User: The target is a cupin type-2 domain-containing protein from Bacillota: MYPNSPYYHQWYHQMYQQFHPPYYSAPAASSRNHQTREIRDYGPNPLVVNIKEATKQNETFRTALWTGKHFQVTLMSLAPGEDIGLEIHPDVDQFLRVEQGQGSVKMGSRKDNLTFQTDVSDDFAIIVPAGTWHNLTNTGDTPLKLYSIYAPPNHPFGTVHQTKQDAMEAESE

The starting antibody Fv, numbered sequentially along each chain, is: VH: QVQLQESGPGLVKPSQTLSLTCSFSGFSRHKKKVEIGWIRQPSGKGLEWLAHIDPKDAKDYNPSLKSRLTISKDTSKNQVSLKITSVTAADTAVYFCARDLARSSSFPSWGQGTLVTVSS VL: DIQMTQSTSSLSASVGDRVTITCRASQSIDNNLNWYQQKPGKAVKLLIYWASTLRSGVPSRFSGSGSGTDYTLTISSLQQEDFATYFCQQYSNNIYTFGQGTKLEIK

Predicted structure:
């Protein structure tokens, strides 16, 4: 199952550089609605979404995009120098994907001893096993845009934290 | 709302073990994520941190008191306990439990405290 | 171990005064500094976290500032209900440390 537009498989390597579907611009792309998708919790209904665009569109510290029985997708935006906040999820594995920006990840088994440290940028995935202290800090000069998957769900259905302070002061993140 | 309440013996004789219990509520969804610290205050004096327990049962103690302290958690009962062995008059204080919040390393919620007097 | 020093143990002031309470760390603590208010018979109250972030519901006359080793809590126009004892607190290396407290009294 895939777009009918030839746009795509042509993305393909079958084309030489000059036959790369020369920036194949599907007519549908030019006819698409320029309106942004409403960012809200669509769970537990089926959803197909351009996750990169939804993630970049999000301006809140955290917004739940999809909450189901077994996992939850949230979108996050961190201002320059802002971090998610040091946290542990005893019974939840967490996946994060950076869609835009630069950051520093710290993880560890003790709150004040985060020995796993690495830099991340666009397209990096961060995998946080249950019971791991972790934090992510925006080290760039533009907003860091990421989405996160919690398995199982970690936040209430429809959660919106406009700011980091809102998230910090909300019960049981 | 997060609520915490300390309970203790009121009076303890020197050399005995002081046992304290912190009961907490208001964490209906993620009570396993609860972090609790114990803080004490002798009459007319400042606050002294004693111990902390995190969601992974990792325990930390005030280094000057570590050999006498034991913290433990029973999530099924929503309780955290602190024991202090070999008490002296210097252990007379109001004892507080407080919820820790890792993101700020602060105590946003405190119990009202329970007075423990160590006296013969 | 990091020591937190509140060099003034007691401070007298009148309603309407601007009051500043100081806290010094024995080494840099990266703005990981919190302020608390304690009144007799009441639960201890968190006012400020991350050195300067005012907790929701705390009056805007309270503010925090500082960095590195030197931190301050300011009450811009003192009210009757602000007479209390104020503590700073930090966390590092799995240890929580409070300052000795500053008691703010009616002049």
């Amino acid at each position: 199952m895939y777009p009918n537009s030839p746009y795509y498989h042509q993305w393909y390597h079958q084309m030489y550089q000059q036959f790369h579907p020369p920036y194949y611009s599907a007519p549908a792309a030019s006819s698409r609605n320029h309106q942004t998708r409403e960012i809200r919790d669509y769970g537990p209904n089926p959803l197909v979404v351009n996750i990169k665009e939804a993630t970049k569109q999000n301006e809140t510290f955290r917004t739940a995009l999809w909450t189901g029985k077994h996992f939850q997708v949230t979108l996050m935006s961190l201002a320059p120098g802002e971090d998610i906040g040091l946290e542990i999820h005893p019974d939840v594995d967490q996946f994060l994907r950076v869609e835009q920006g630069q950051g520093s990840v710290k993880m560890g088994s003790r709150k004040d001893n985060l020995t796993f440290q690495t830099d991340v940028s666009d397209d990096f995935a961060i995998i946080v096993p249950a019971g791991t202290w972790h934090n992510l800090t925006n080290t760039g000069d533009t907003p860091l845009k990421l989405y996160s998957i919690y398995a199982p769900p970690n936040h209430p259905f429809g959660t919106v934290h406009q700011t980091k302070q809102d998230a910090m002061e909300a019960e049981s993140e | 709302q997060v609520q915490l309440q300390e309970s203790g013996p009121g009076l303890v004789k020197p050399s005995q073990t002081l046992s304290l219990t912190c009961s907490f509520s208001g964490f209906s969804r993620h009570k396993k994520k609860v972090e609790i610290g114990w803080i004490r205050q002798p009459s007319g004096k400042g606050l002294e941190w004693l111990a902390h327990i995190d969601p992974k049962d990792a325990k930390d103690y005030n280094p000057s008191l570590k050999s006498r302290l034991t913290i433990s958690k029973d999530t099924s009962k929503n309780q955290v306990s602190l024991k202090i062995t070999s008490v002296t008059a210097a252990d007379t204080a109001v004892y507080f439990c407080a919820r820790d919040l890792a993101r700020s390393s602060s105590f946003p919620s405190w119990g009202q405290g329970t007075l423990v007097t160590v006296s013969s | 171990d990091i020591q937190m020093t509140q060099s003034t143990s007691s401070l007298s002031a009148s309603v309407g005064d601007r009051v500043t309470i100081t806290c010094r760390a024995s080494q840099s603590i990266d703005n990981n500094l919190n302020w608390y208010q304690q009144k007799p018979g009441k639960a201890v109250k968190l006012l400020i976290y991350w050195a300067s972030t005012l907790r929701s519901g705390v009056p805007s006359r309270f503010s925090g500032s500082g960095s590195g080793t030197d931190y301050t809590l300011t009450i811009s126009s003192l009210q009757q209900e602000d007479f209390a004892t104020y503590f700073c607190q930090q966390y590092s290396n799995n240890i929580y440390t409070f300052g000795q407290g500053t008691k703010l009294e009616i002049k």

Model: The structures are modelled, so every binding effect here is a prediction, not a measurement.

User: Can you tell me whether VH Lys56Asp improves affinity for the target?

Model: VH Lys56, in CDR-H2, rests against target Ile88 and Gly131. With the mutation, predicted affinity is steady, so the starting design remains the baseline. The aspartate keeps the Ile88 contact and hydrogen-bonds to target Trp133, but VH Glu35 loses its salt bridge to target Lys111, perhaps cancelling the gain.

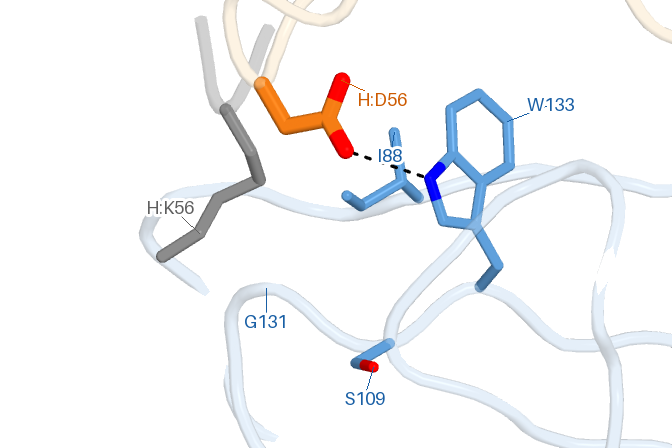
VH Lys56Asp is shown with the old side chain gray, the new one orange, and target Ile88, Gly131 and Trp133 blue. Throughout, dashed lines are the polar contacts of just the one model drawn; the text goes by what most predictions agree on, which may be fewer bonds.

User: Is VH Lys56His + VH Leu101Val + VL Tyr49Ile tolerated without loss of affinity?

Model: Besides VH Lys56, this changes VH Leu101 in CDR-H3 and framework VL Tyr49. Both touch target Met168, and the tyrosine hydrogen-bonds to target Glu169. Predicted affinity falls sharply. No reliable pose emerges, so the cause is uncertain, though isoleucine cannot supply that hydrogen bond.

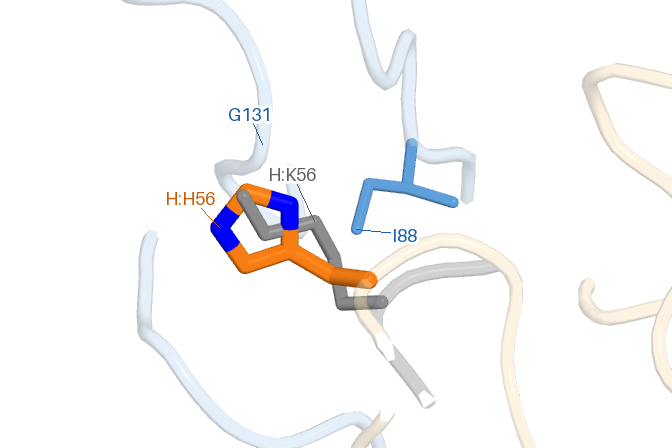
VH Lys56His is shown with target Ile88 and Gly131.

User: How's binding affected by VH His30Asp + VH Lys33Tyr + VH Pro55Leu?

Model: In CDR-H1, VH His30 grazes target Asn154, while VH Lys33 forms a salt bridge with target Glu87 and touches Pro90. VH Pro55, in CDR-H2, meets target Ile88. Predicted binding suffers badly, and the binder cannot be placed with confidence. Losing the salt bridge may contribute.

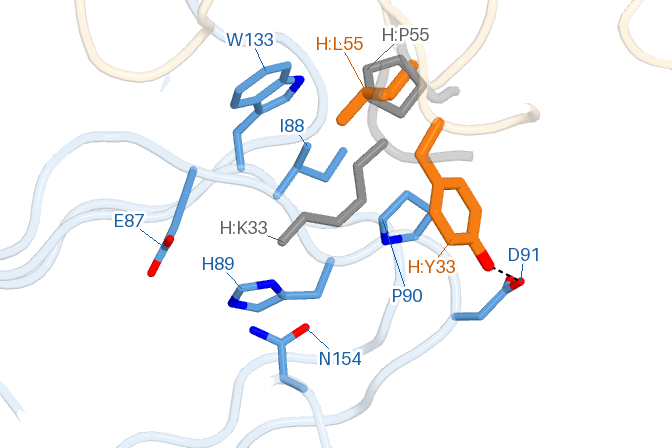
VH Lys33Tyr and VH Pro55Leu appear with target Glu87, Ile88 and Pro90.

User: Is the VH Lys33Trp + VH Pro55Phe variant predicted to bind more strongly?

Model: This puts aromatic rings at the same positions facing target Glu87, Ile88 and Pro90. It is predicted to bind far more weakly, again without a dependable pose. This patch may need the lysine's charge, the proline's compact rigidity, or both.

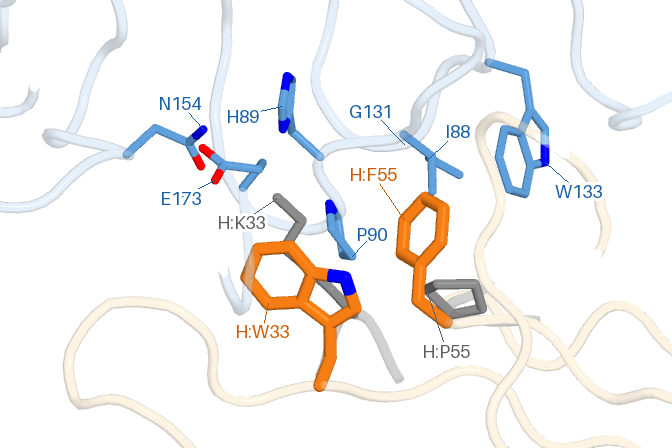
VH Lys33Trp + VH Pro55Phe is laid onto the baseline pose, with target Ile88, His89 and Pro90.

User: Does VH Arg29Asn + VH Lys56Gln + VH Ser104Tyr improve affinity?

Model: VH Arg29, in CDR-H1, hydrogen-bonds to the target's Asn154 backbone and touches its Pro156. VH Lys56 meets target Ile88 and Gly131, and VH Ser104, in CDR-H3, brushes target Met168. Predicted affinity drops.

The glutamine keeps the lysine's contacts, and the tyrosine lies against target Lys164 and Met168, hydrogen-bonding to the former. However, the asparagine has no lasting contact, VH Leu101 leaves target Met168, and VL Tyr49 loses its bond to target Glu169. These losses probably outweigh the gains.

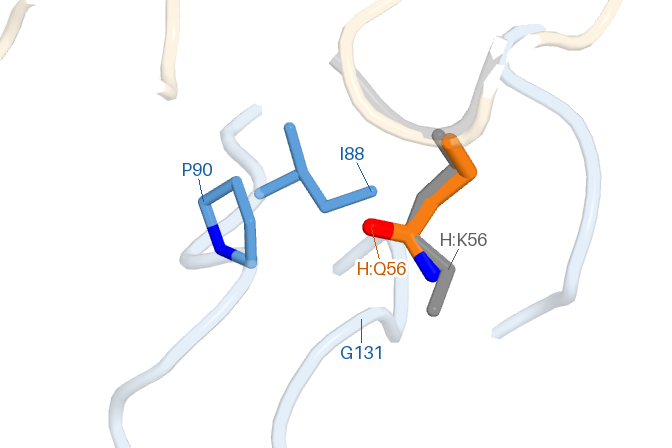
VH Lys56Gln is shown with target Ile88, Pro90 and Gly131.

User: Is VH Gly26Arg + VH His30Asn tolerated?

Model: Both sit in CDR-H1, where VH Gly26 makes no consistent contact and VH His30 only skims target Asn154. The pair is tolerated, with predicted affinity about unchanged, and is not kept. The arginine finds no partner and the asparagine merely grazes target Pro90 and Asp91, suggesting that both are peripheral.

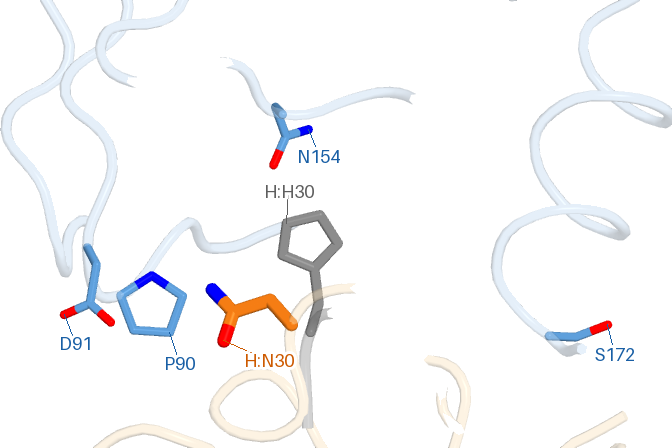
VH His30Asn appears with target Pro90, Asp91 and Asn154.

User: How's binding affected by VH Arg99Tyr?

Model: VH Arg99, in CDR-H3, just reaches target Ser172. Predicted binding isn't really affected, so the baseline stands. The tyrosine sits more fully against that serine, apparently to little benefit.

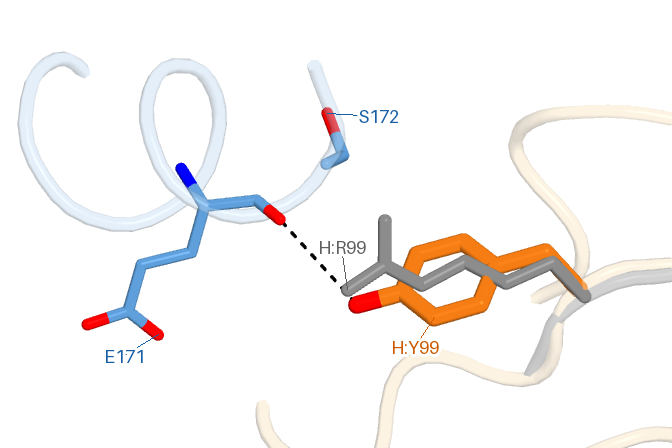
VH Arg99Tyr is shown with target Glu171 and Ser172.

User: Is the VH Arg103Asp variant predicted to bind more strongly?

Model: VH Arg103, in CDR-H3, touches target Gly85 and Met168 and pairs with target Glu87, while lying near the positive target Arg62. The variant is predicted to bind more strongly and becomes the baseline.

The aspartate keeps the packing and forms a salt bridge with target Lys164, and VL Tyr49 gains a hydrogen bond to target Gln165. Relief of repulsion from Arg62 may help, although the aspartate has its own like-charged neighbour in target Asp83.

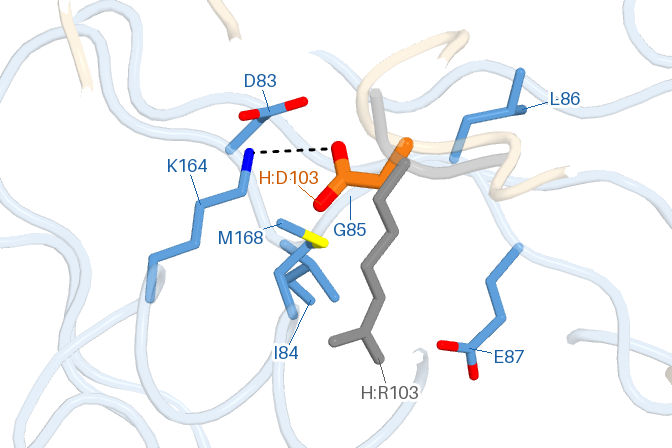
VH Arg103Asp appears with target Asp83, Gly85, Glu87, Lys164 and Met168.

User: Can you tell me whether VL Tyr91Leu + VL Tyr96Met improves affinity?

Model: In CDR-L3, VL Tyr91 lightly touches target Lys111 and Asp112, and VL Tyr96 hydrogen-bonds to that lysine. Predicted affinity drops steeply. There is no trustworthy pose to inspect, but removing the rings and hydroxyls plausibly leaves the lysine poorly accommodated.

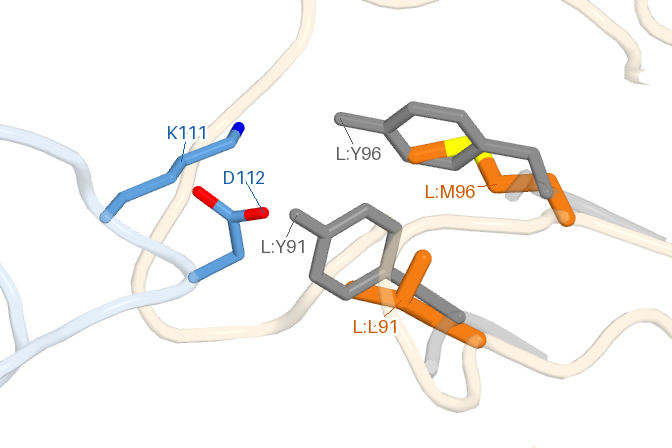
VL Tyr91Leu + VL Tyr96Met is shown with target Lys111 and Asp112.

User: Is VH Asp54Val + VH Lys59Trp + VH Ser109Asn tolerated without loss of affinity?

Model: In CDR-H2, VH Asp54 lies against target Trp133 and hydrogen-bonds to it, while VH Lys59 skims target Arg110. VH Ser109, in CDR-H3, grazes target Ser172. Much of the predicted affinity is lost, and the pose is uncertain. Valine's side chain cannot accept the tryptophan's hydrogen bond, but any of these mutations could be responsible.

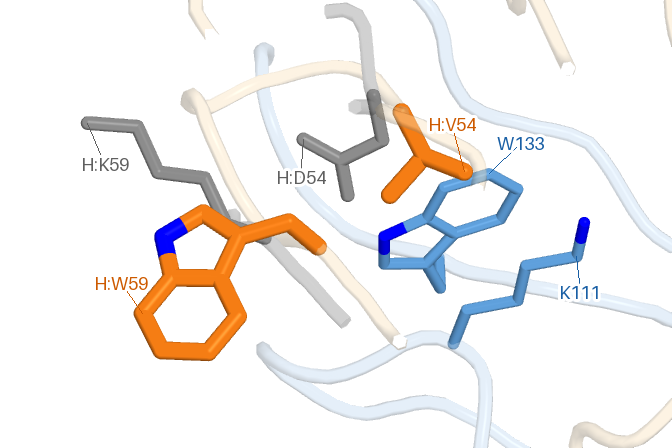
VH Asp54Val and VH Lys59Trp appear with target Lys111 and Trp133.

User: How's binding affected by VH Lys56Met + VL Asn94Gly?

Model: In this baseline, VH Lys56 touches target Ile88 and Gly131 and hydrogen-bonds to the latter's backbone. VL Asn94, in CDR-L3, touches and hydrogen-bonds to target Asp112. The predicted effect is positive, and both mutations join the baseline.

The methionine extends the packing to target Pro90, which VH Pro55 now also meets, and the glycine bonds to target Asp112 through its backbone. VH Asp103 gains a bond to the target's Leu86 backbone, while VL Tyr49 and VL Trp50 lose some contacts. A flexible, nonpolar side chain probably suits the Ile88 and Pro90 patch, though neither mutation is tested alone.

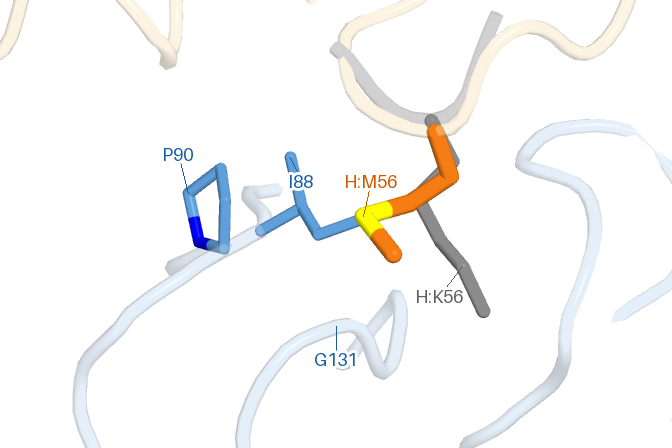
VH Lys56Met is shown with target Ile88, Pro90 and Gly131.

User: Is the VH Val34Ile + VH Leu101Ile variant predicted to bind more strongly?

Model: VH Val34, in CDR-H1, has no stable target contact, and VH Leu101 now rests on target Glu171 and Ser172. Predicted binding is comparable, so the baseline holds. VH Ile34 stays out of contact, and VH Ile101 keeps only Ser172. VH His30 gains a bond to the target's Asn154 backbone while VH Pro55 leaves target Pro90, possibly an even trade.

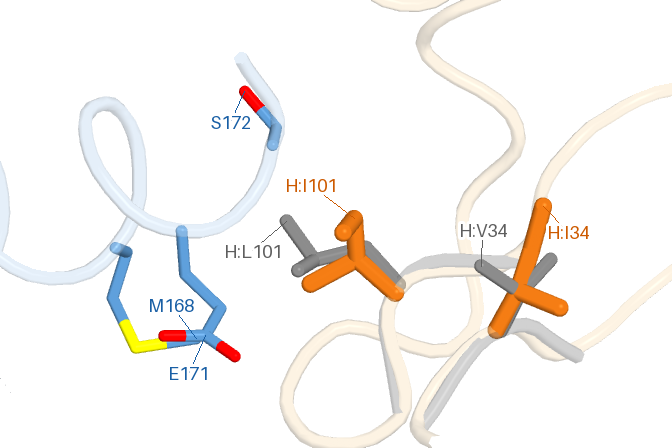
VH Val34Ile + VH Leu101Ile appears with target Met168, Glu171 and Ser172.

User: Does VH Asp103Leu + VL Tyr49Arg improve affinity?

Model: VH Asp103 pairs with target Lys164, bonds to the target's Leu86 backbone and touches its Gly85 and Met168. VL Tyr49 meets target Met168 and hydrogen-bonds to Glu169. Predicted affinity drops a long way.

The leucine keeps the packing but loses the polar interactions, while the arginine retains Met168 and forms a salt bridge with Glu169. Leaving polar target groups unpartnered around the leucine may be costly, but so may losing the tyrosine ring.

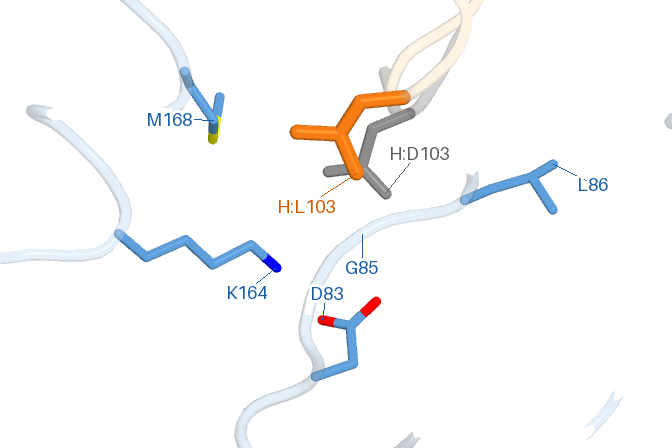
VH Asp103Leu is shown with target Gly85, Leu86, Lys164 and Met168.

User: Is VH Leu101Ile tolerated on its own?

Model: The leucine lies against target Glu171 and Ser172. The swap is tolerated, with predicted affinity essentially unchanged, and the baseline stays. The isoleucine touches only Ser172, VH Arg99 loses its hold on that serine, and VL Tyr49 leaves target Met168. The contacts don't explain why these losses cost so little.

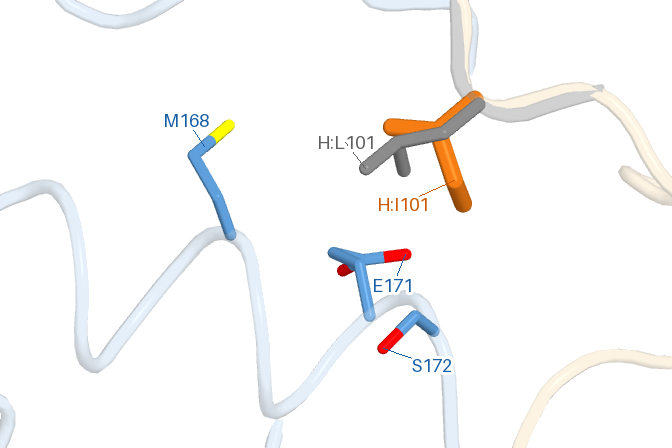
VH Leu101Ile appears with target Met168, Glu171 and Ser172.

User: How's binding affected by VH Leu101Ile + VH Asp103Lys + VL Asp30Gly?

Model: VH Leu101 touches target Glu171 and Ser172, VH Asp103 pairs with target Lys164 while close to target Asp83, and VL Asp30, in CDR-L1, makes no persistent contact. Predicted binding improves, and this variant becomes the baseline.

The lysine forms salt bridges with target Glu87 and Glu171 and keeps the packing on Gly85 and Met168. The isoleucine meets target Met168, Glu171 and Ser172, while the glycine stays out of contact. Since VH Leu101Ile alone is neutral, the lysine's match to these acidic residues is the likeliest cause, though it is not isolated.

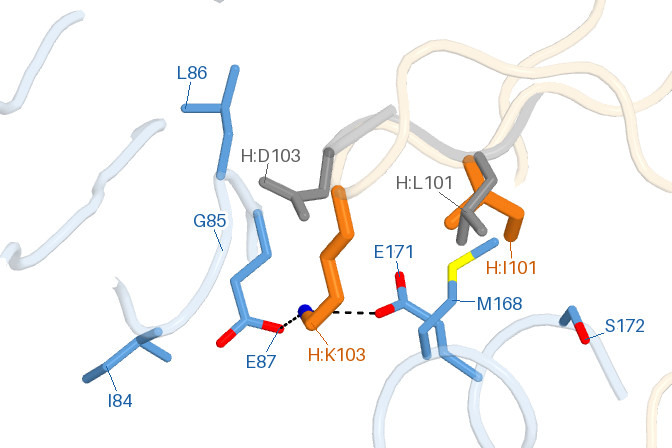
VH Asp103Lys and VH Leu101Ile are shown with target Glu87, Met168, Glu171 and Ser172.

User: Which design is best overall?

Model: It carries VH Lys56Met + VH Leu101Ile + VH Arg103Lys + VL Asp30Gly + VL Asn94Gly, and is predicted to bind far better than the start, with a confidently modelled interface.

Its sequence is: VH: QVQLQESGPGLVKPSQTLSLTCSFSGFSRHKKKVEIGWIRQPSGKGLEWLAHIDPMDAKDYNPSLKSRLTISKDTSKNQVSLKITSVTAADTAVYFCARDIAKSSSFPSWGQGTLVTVSS VL: DIQMTQSTSSLSASVGDRVTITCRASQSIGNNLNWYQQKPGKAVKLLIYWASTLRSGVPSRFSGSGSGTDYTLTISSLQQEDFATYFCQQYSNGIYTFGQGTKLEIK

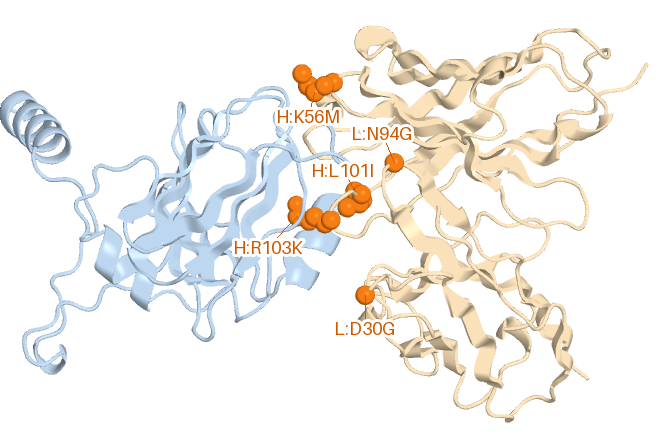
The whole complex shows the target in pale blue, the binder in pale orange, and side chains that differ from the start as orange spheres.

User: What does this target want from a binder?

Model: The predictions favor matched charges beside snug packing. Lysines at VH 33 and VH 103 pair with target Glu87 and Glu171. Aspartate also serves at VH 103 by reaching target Lys164, so that position seems to want a charge with a partner. Target Lys111 is held by acidic VH Glu35 and VH Asp100 and aromatic VL Tyr91 and VL Tyr96, and target Trp133 by the hydrogen-bond acceptor VH Asp54.

For packing, they favor compact VH Pro55 and flexible VH Met56 against target Ile88 and Pro90, with aliphatic VH Ile101 and aromatic VL Tyr49 and VL Trp50 along the target helix bearing Met168.

They disfavor bulky replacements at VH 33 and VH 55, nonpolar ones at VH 54 and VH 103, and giving up VH Arg29 or the tyrosines at VL 49, 91 and 96. These cautions all come from combined mutations, so each position's share remains uncertain.